# Minibinder mutants against 7,8-dihydroneopterin aldolase

The starting design is a 90-residue minibinder that lays its fourth strand alongside a strand of 7,8-dihydroneopterin aldolase from Pseudomonadota. All complexes here are computer models, and the outcomes drawn from them are predicted, not measured.

Target sequence: MDIVYVHGLVLEARIGIYEWEKRIQQKIRIDLEMAWDNRIPAASDSIQDTLNYKTAAKRVTQLVKDSHYELVERLAETIASTLMQELRTPWVRVTVGKPGAVRGSSEVGVQIERGNREWQAST

Starting binder sequence: RHFRRLERRPDGRLAYSEDVRTSSGREYRITIVAPRSGSPITEEDLRRAADRARRRVAALPDFEDPGEVMRDTAREHGVELVLEYLAAPR

Backbone model:
């Protein structure tokens, strides 16, 4: 199935197991990739038929702002389940990165994949 | 090491950014942000908080993580702090 994406979403998050990480925001980088049959909006030329990447980005921003997460894995899982449920996308890939968090590396993080990206037969 | 930036964030809050370094040479970009509520915070207040954080970070032993002194500084000055790790240039 085709992809709708948001790459390089930079957010301020409270994330980590240390006590100070519960109080201090850290910059993180998020990529979202969501399955969508883009043949539908390509045929109609209607924004009503698209997967709304602005809605996805806004919702993820809210998730990060509303809580603290100890693990990047938990944040990634929460993002994935929320996007699949609310945007009704059958498959997501979520990347949560901490640029420069490990000395000598440009970024560390997790990437998870949830759901099934198989093409659906047109009805 | 001379990065300094004063700006108004999209939400209207005043913010001041500066790079800080530990004794081991680990670099961070800190952004001091006026709180969403509470007493008014001036540019000078933000700069004062940043200076305090920079001095505390520079005084840490080689292997200590600066996170706690940054949190303590933010609390003492009534500000918020955003931490960005800086990767070394290639």

Binder Leu81 and Leu83 hydrogen-bond to the target backbone along Gln25 and Lys27, flanked by salt bridges to target Glu12 and Lys27. The binder's second helix rests against target Trp20, Arg23 and Ile24. Every replacement is in the binder, and each mutant is built from and compared with the running best, initially the starting design.

## The paired strand and its surroundings

The first mutant has phenylalanine in place of Tyr85, which hydrogen-bonds to target Gln26 and lies against Gly100 and Ala101. Computed binding is essentially unchanged, so tyrosine stays. The new ring keeps the packing without the hydrogen bond, suggesting that the hydroxyl adds little.

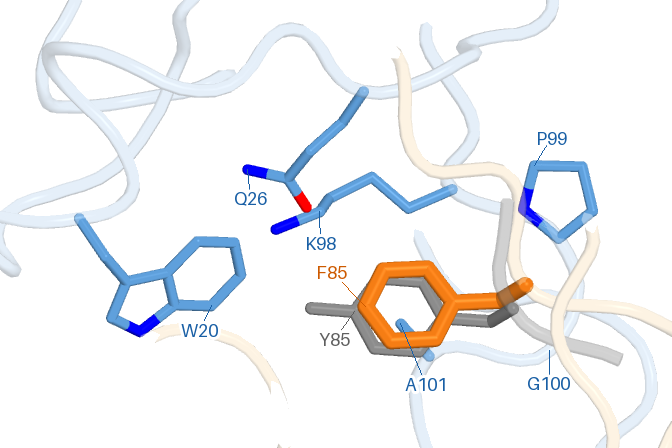
Phenylalanine (orange) in place of Tyr85 (gray), with target residues including Gln26, Gly100 and Ala101 in blue. Throughout, dashed lines are the polar contacts of just the one model drawn; the text follows the consensus of the predictions, so the two can differ.

Glutamine in place of Leu83, which contacts target Trp20 and Gln26, comes with glycine in place of Tyr85. Predicted affinity is lower, and the binder cannot be placed reliably. Lost nonpolar packing or a more flexible strand could be responsible.

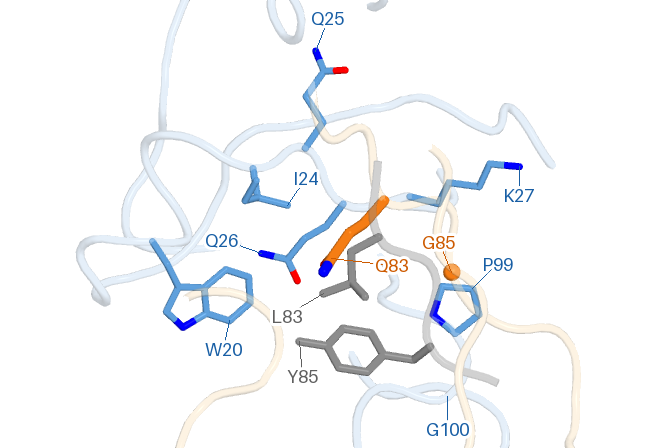
Gln83 and Gly85 overlaid on the earlier pose, near target Trp20, Gln26 and Gly100.

The next mutant has aspartate in place of both Ser24, which grazes target Arg103, and Arg71, which lies against target Trp20, Arg23 and Ile24. By the model, it is less likely to bind. Its position is uncertain; a carboxylate may suit that partly nonpolar patch poorly, but neither replacement is isolated.

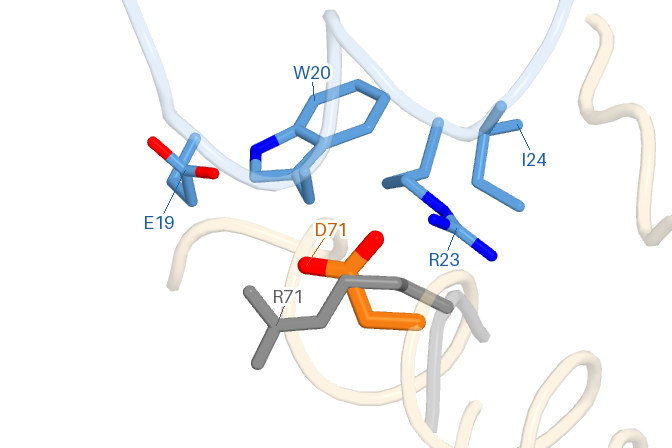
Aspartate in place of Arg71, overlaid on the earlier pose near target Trp20, Arg23 and Ile24.

Leucine in place of Gly67, which just reaches target Trp20, accompanies histidine in place of Val82, which sits among target Glu12, Gln25 and Lys27. Computed binding goes down, with no dependable structure to show why.

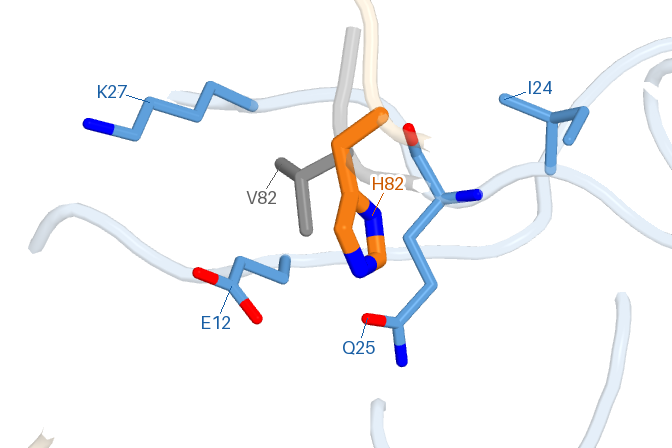
Histidine in place of Val82, overlaid on the earlier pose near target Glu12, Gln25 and Lys27.

Histidine in place of Val82 then appears alone, against the same three target residues. Predicted affinity is again lower and the pose unresolved, so this replacement is enough to do harm. Valine's compact, branched side chain probably fits the strand and its neighbors better.

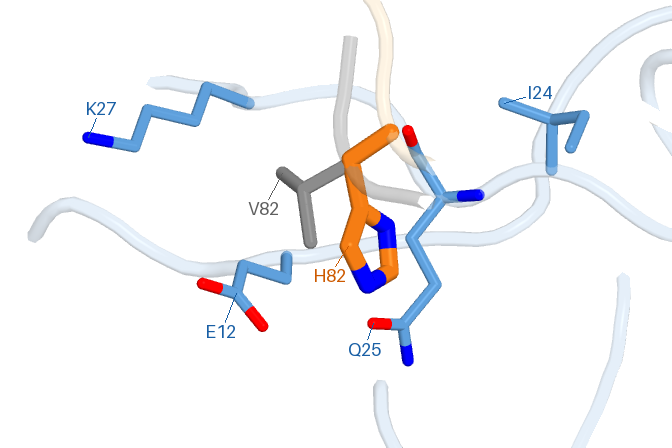
The lone His82 replacement on the earlier pose, beside target Glu12, Gln25 and Lys27.

## Loops and charged contacts

Aspartate in place of Ser24, at the fringe of target Arg103, is now paired with asparagine in place of Asp65, which rests on target Trp20. Computed binding goes up, and this becomes the running best. Asn65 keeps the tryptophan contact, while Asp24 has no steady partner. Binder Phe63 gains contact with target Arg103, and binder Arg26 loses its hydrogen bond to target Gly100. A neutral amide may sit better against the aromatic ring, though the credit cannot be divided.

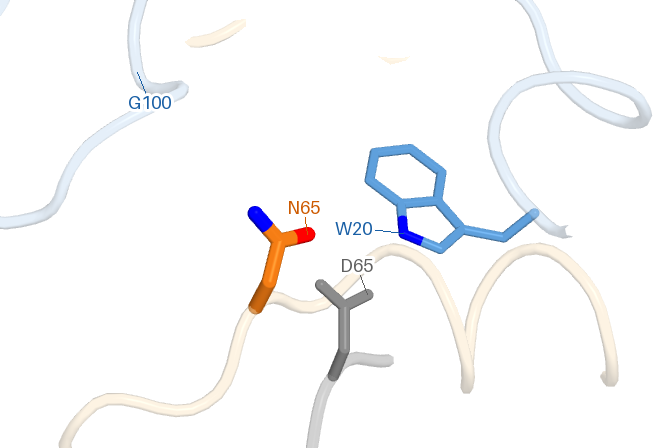
Asparagine in place of Asp65, with target Trp20 and Gly100.

Glutamate in place of Arg9 and aspartate in place of Glu84 alter the salt-bridge partners of target Glu12 and Lys27, respectively. The model finds this mutant far less likely to bind and gives no trustworthy pose. Repulsion from Glu12 and a shorter reach toward Lys27 are both plausible causes.

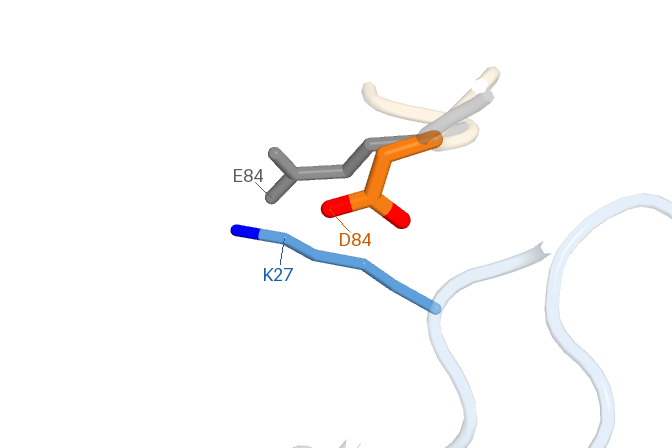
Aspartate in place of Glu84, overlaid on the earlier pose beside target Lys27.

Glutamate in place of Arg75 reverses a helix charge that lightly touches target Arg23. Predicted affinity is higher, and the replacement is carried forward. The contact remains marginal, so the gain probably reflects relief of repulsion between two arginines.

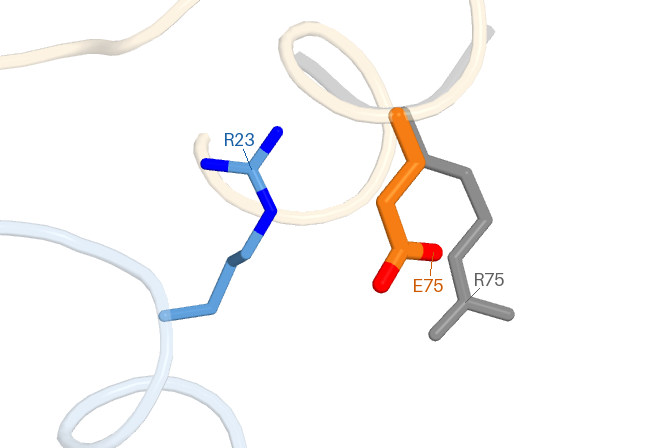
Glutamate in place of Arg75, beside target Arg23.

Aspartate in place of Glu84, this time alone, shortens the side chain paired with target Lys27. Computed binding drops sharply. Asp84 still touches the lysine but forms no salt bridge, suggesting that the charge needs glutamate's extra length.

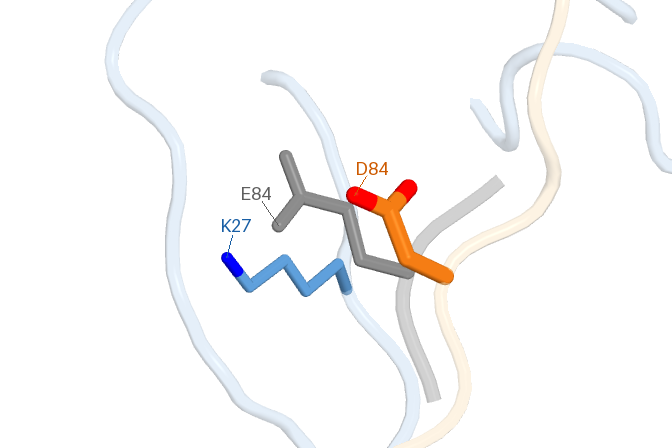
Aspartate in place of Glu84, beside target Lys27.

Methionine in place of Glu84, the partner of target Lys27, comes with leucine in place of Phe63, which leans on target Arg103. Predicted affinity is much lower. Met84 touches the lysine without pairing with its charge, Leu63 has no steady contact, and the binder shifts. New links to target Arg23 and Arg103 accompany losses elsewhere, including at target Ile24 and Pro99. The missing salt bridge fits the previous result, although either replacement may contribute.

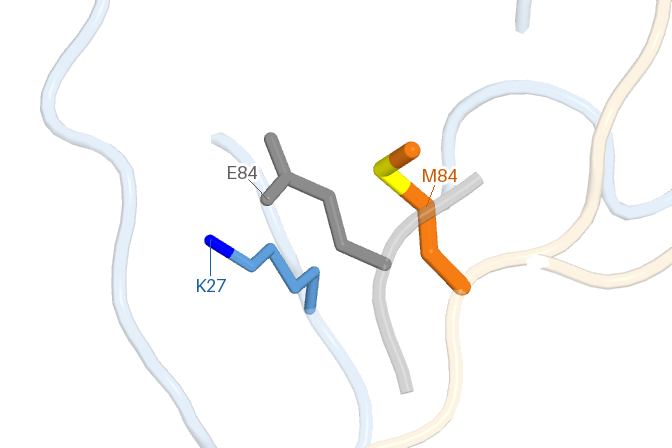
Methionine in place of Glu84, beside target Lys27.

## The strand's end and the helix face

Leucine in place of Tyr85 removes a ring that now lies on target Pro99 and Gly100. The mutant is far less likely to bind, by the model. Leucine touches the same residues, while target Arg103 gains a salt bridge to binder Asp24 and comes near the like charge of binder Arg26. These contacts do not explain so large a loss.

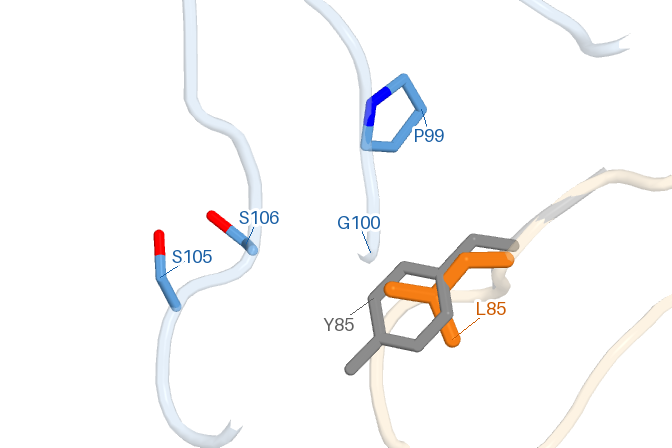
Leucine in place of Tyr85, with target Pro99, Gly100, Ser105 and Ser106.

Tyrosine in place of Ala74 enlarges a helix residue that only brushes target Arg23 and Ile24. Computed binding falls steeply, and no reliable pose emerges. There is probably too little room for the ring.

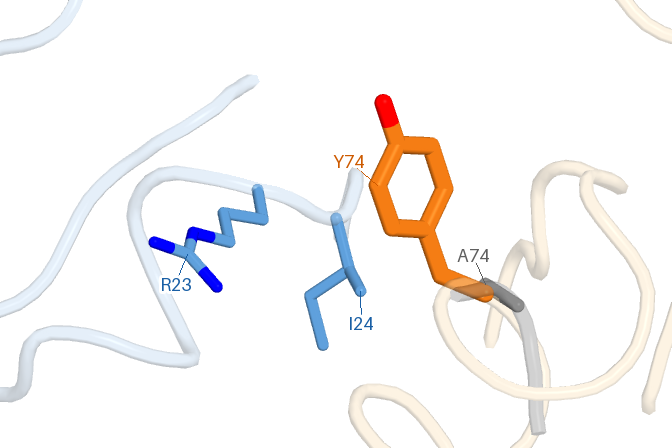
Tyrosine in place of Ala74, near target Arg23 and Ile24.

Alanine in place of Arg71 trims the side chain lying across target Trp20, Arg23 and Ile24. By the model, this mutant is more likely to bind, and it becomes the running best. Ala71 still touches Trp20 and Arg23, and binder Asp72 and Glu75 both form salt bridges to Arg23, although binder Met70 and Val79 lose their target contacts. Removing a bulky positive neighbor seems to let the target arginine engage the helix's acids.

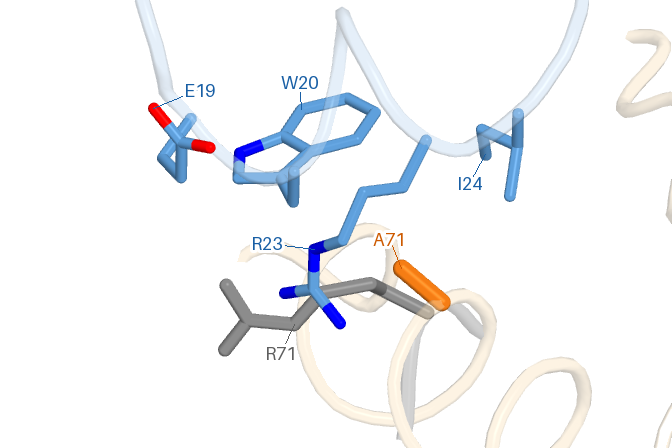
Alanine in place of Arg71, with target Trp20, Arg23 and Ile24.

The next mutant has tryptophan in place of Gly67, which skims target Trp20 and Ile24. Predicted affinity is far lower. The new ring reaches target Trp20, Gln26, Gly100 and Ala101, but binder Ala71 loses contact with target Arg23. The added bulk may disturb how the helix seats.

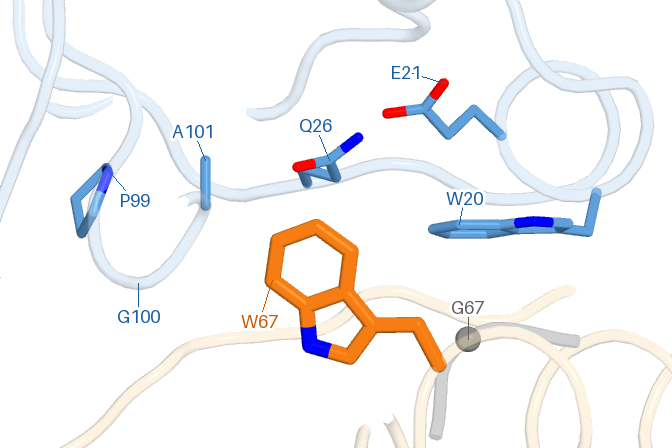
Tryptophan in place of Gly67, among target Trp20, Gln26, Gly100 and Ala101.

Leucine in place of Met70, now without a steady target contact, accompanies valine in place of Tyr85, which covers target Pro99 and Gly100. Computed binding holds about level, and neither is kept. Val85 preserves the packing, Leu70 grazes target Ile24, and binder Arg26 no longer sits close to target Arg103. A ring at position 85 thus appears dispensable in this combination; valine may suit a strand better than leucine does, or Leu70 may compensate.

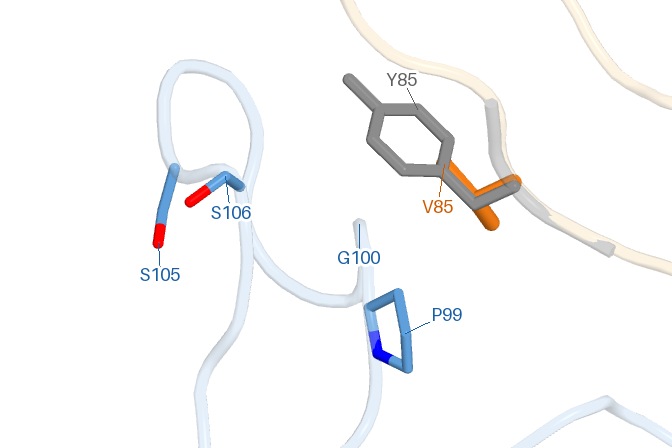
Valine in place of Tyr85, near target Pro99 and Gly100.

## The rim and center of the interface

Tyrosine in place of Asp24 changes a loop residue that, in the running best, forms a salt bridge with target Arg103. Computed binding goes down. Tyrosine makes only glancing contact with the arginine, and new binder contacts with target Gly100 and Ala101 apparently do not make up for the lost charge pair.

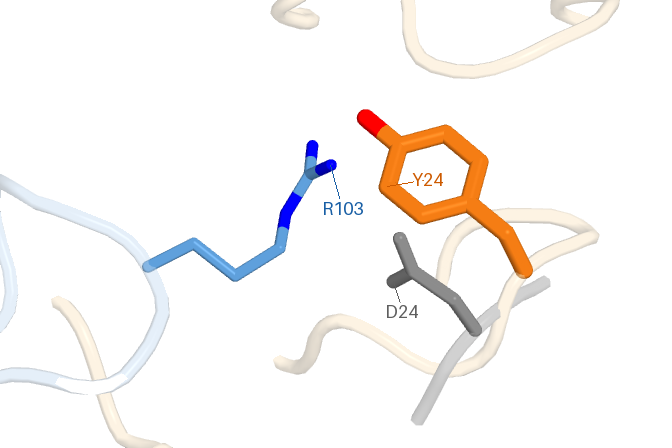
Tyrosine in place of Asp24, beside target Arg103.

Leucine in place of Arg9 puts a nonpolar side chain where the binder pairs with target Glu12. Predicted affinity is lower. Leu9 finds no lasting contact, which suggests that the salt bridge contributes.

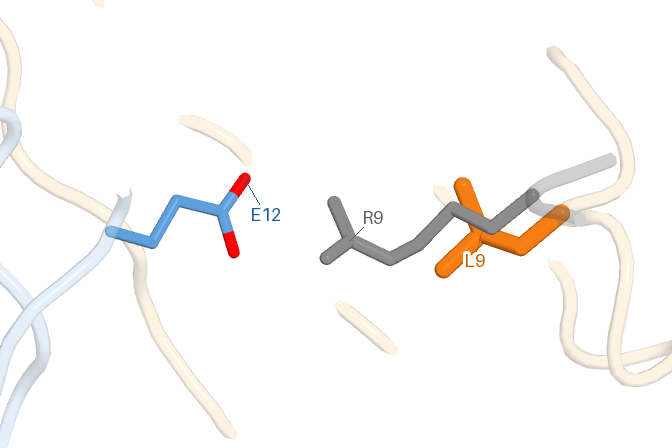
Leucine in place of Arg9, near target Glu12.

Lysine in place of Leu83 changes a residue that rests on target Ile24 and pairs its backbone with Gln25 and Lys27. The model rates binding as much less likely and cannot settle on a pose. Burying a charge in this nonpolar contact probably disrupts the strand pairing.

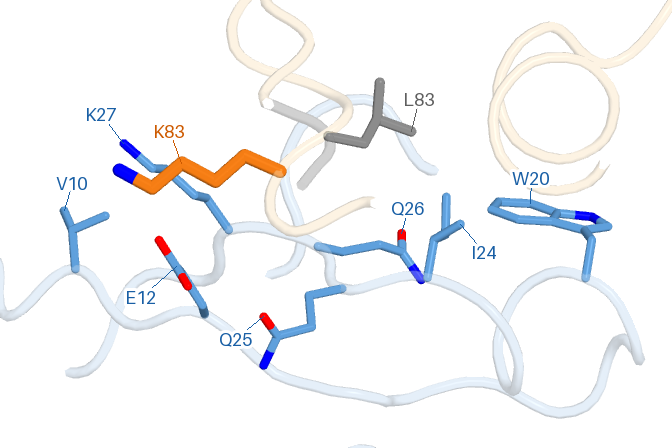
Lysine in place of Leu83, overlaid on the earlier pose near target Ile24, Gln25 and Lys27.

Leucine in place of Ala71, which touches target Trp20 and Arg23, comes with aspartate in place of Glu75, a salt-bridge partner of that arginine. Computed binding goes down markedly, and the binder's placement is uncertain. Crowding at position 71, shorter reach at 75, or both could account for it.

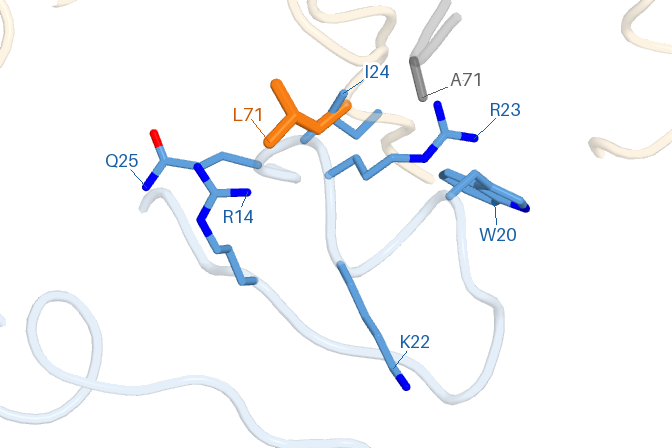
Leucine in place of Ala71, overlaid on the earlier pose near target Trp20, Arg23 and Ile24.

## The whole interface

The best design overall carries Asp24, Asn65, Ala71 and Glu75, and its predicted affinity is far higher than that of the starting design.

Its sequence: RHFRRLERRPDGRLAYSEDVRTSDGREYRITIVAPRSGSPITEEDLRRAADRARRRVAALPDFENPGEVMADTAEEHGVELVLEYLAAPR

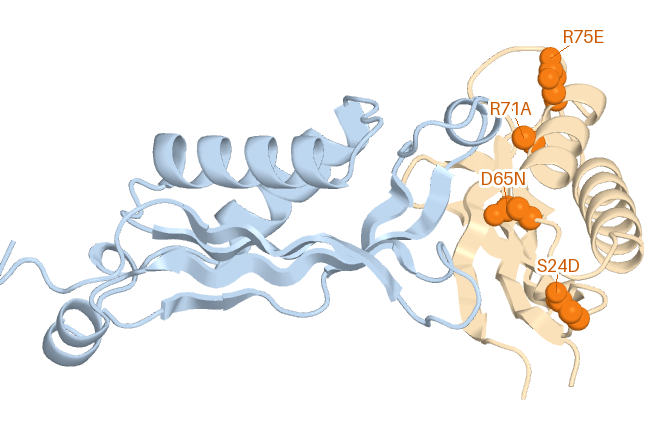
The final complex, with the target pale blue, the binder pale orange and side chains that differ from the start as orange spheres.

The predictions favor a binder strand paired with target Gln25 and Lys27, with nonpolar Leu81 and Leu83 against target Ile24 and a compact valine at position 82. Beside it, they favor glutamate at 84 for target Lys27 and arginine at 9 for target Glu12. Binder position 85 covers target Pro99 and Gly100; tyrosine, phenylalanine and valine (alongside Leu70) are tolerated there, whereas leucine is not.

Around target Trp20 and Arg23, the model prefers small binder residues at 67, 71 and 74, with acids at 72 and 75 to meet the arginine. An acid at binder position 24 likewise complements target Arg103. The predictions argue against bulky additions to the helix face, positive charge near target Arg23, histidine at 82, lysine at 83, and shortening or neutralizing the side chains that make the salt bridges.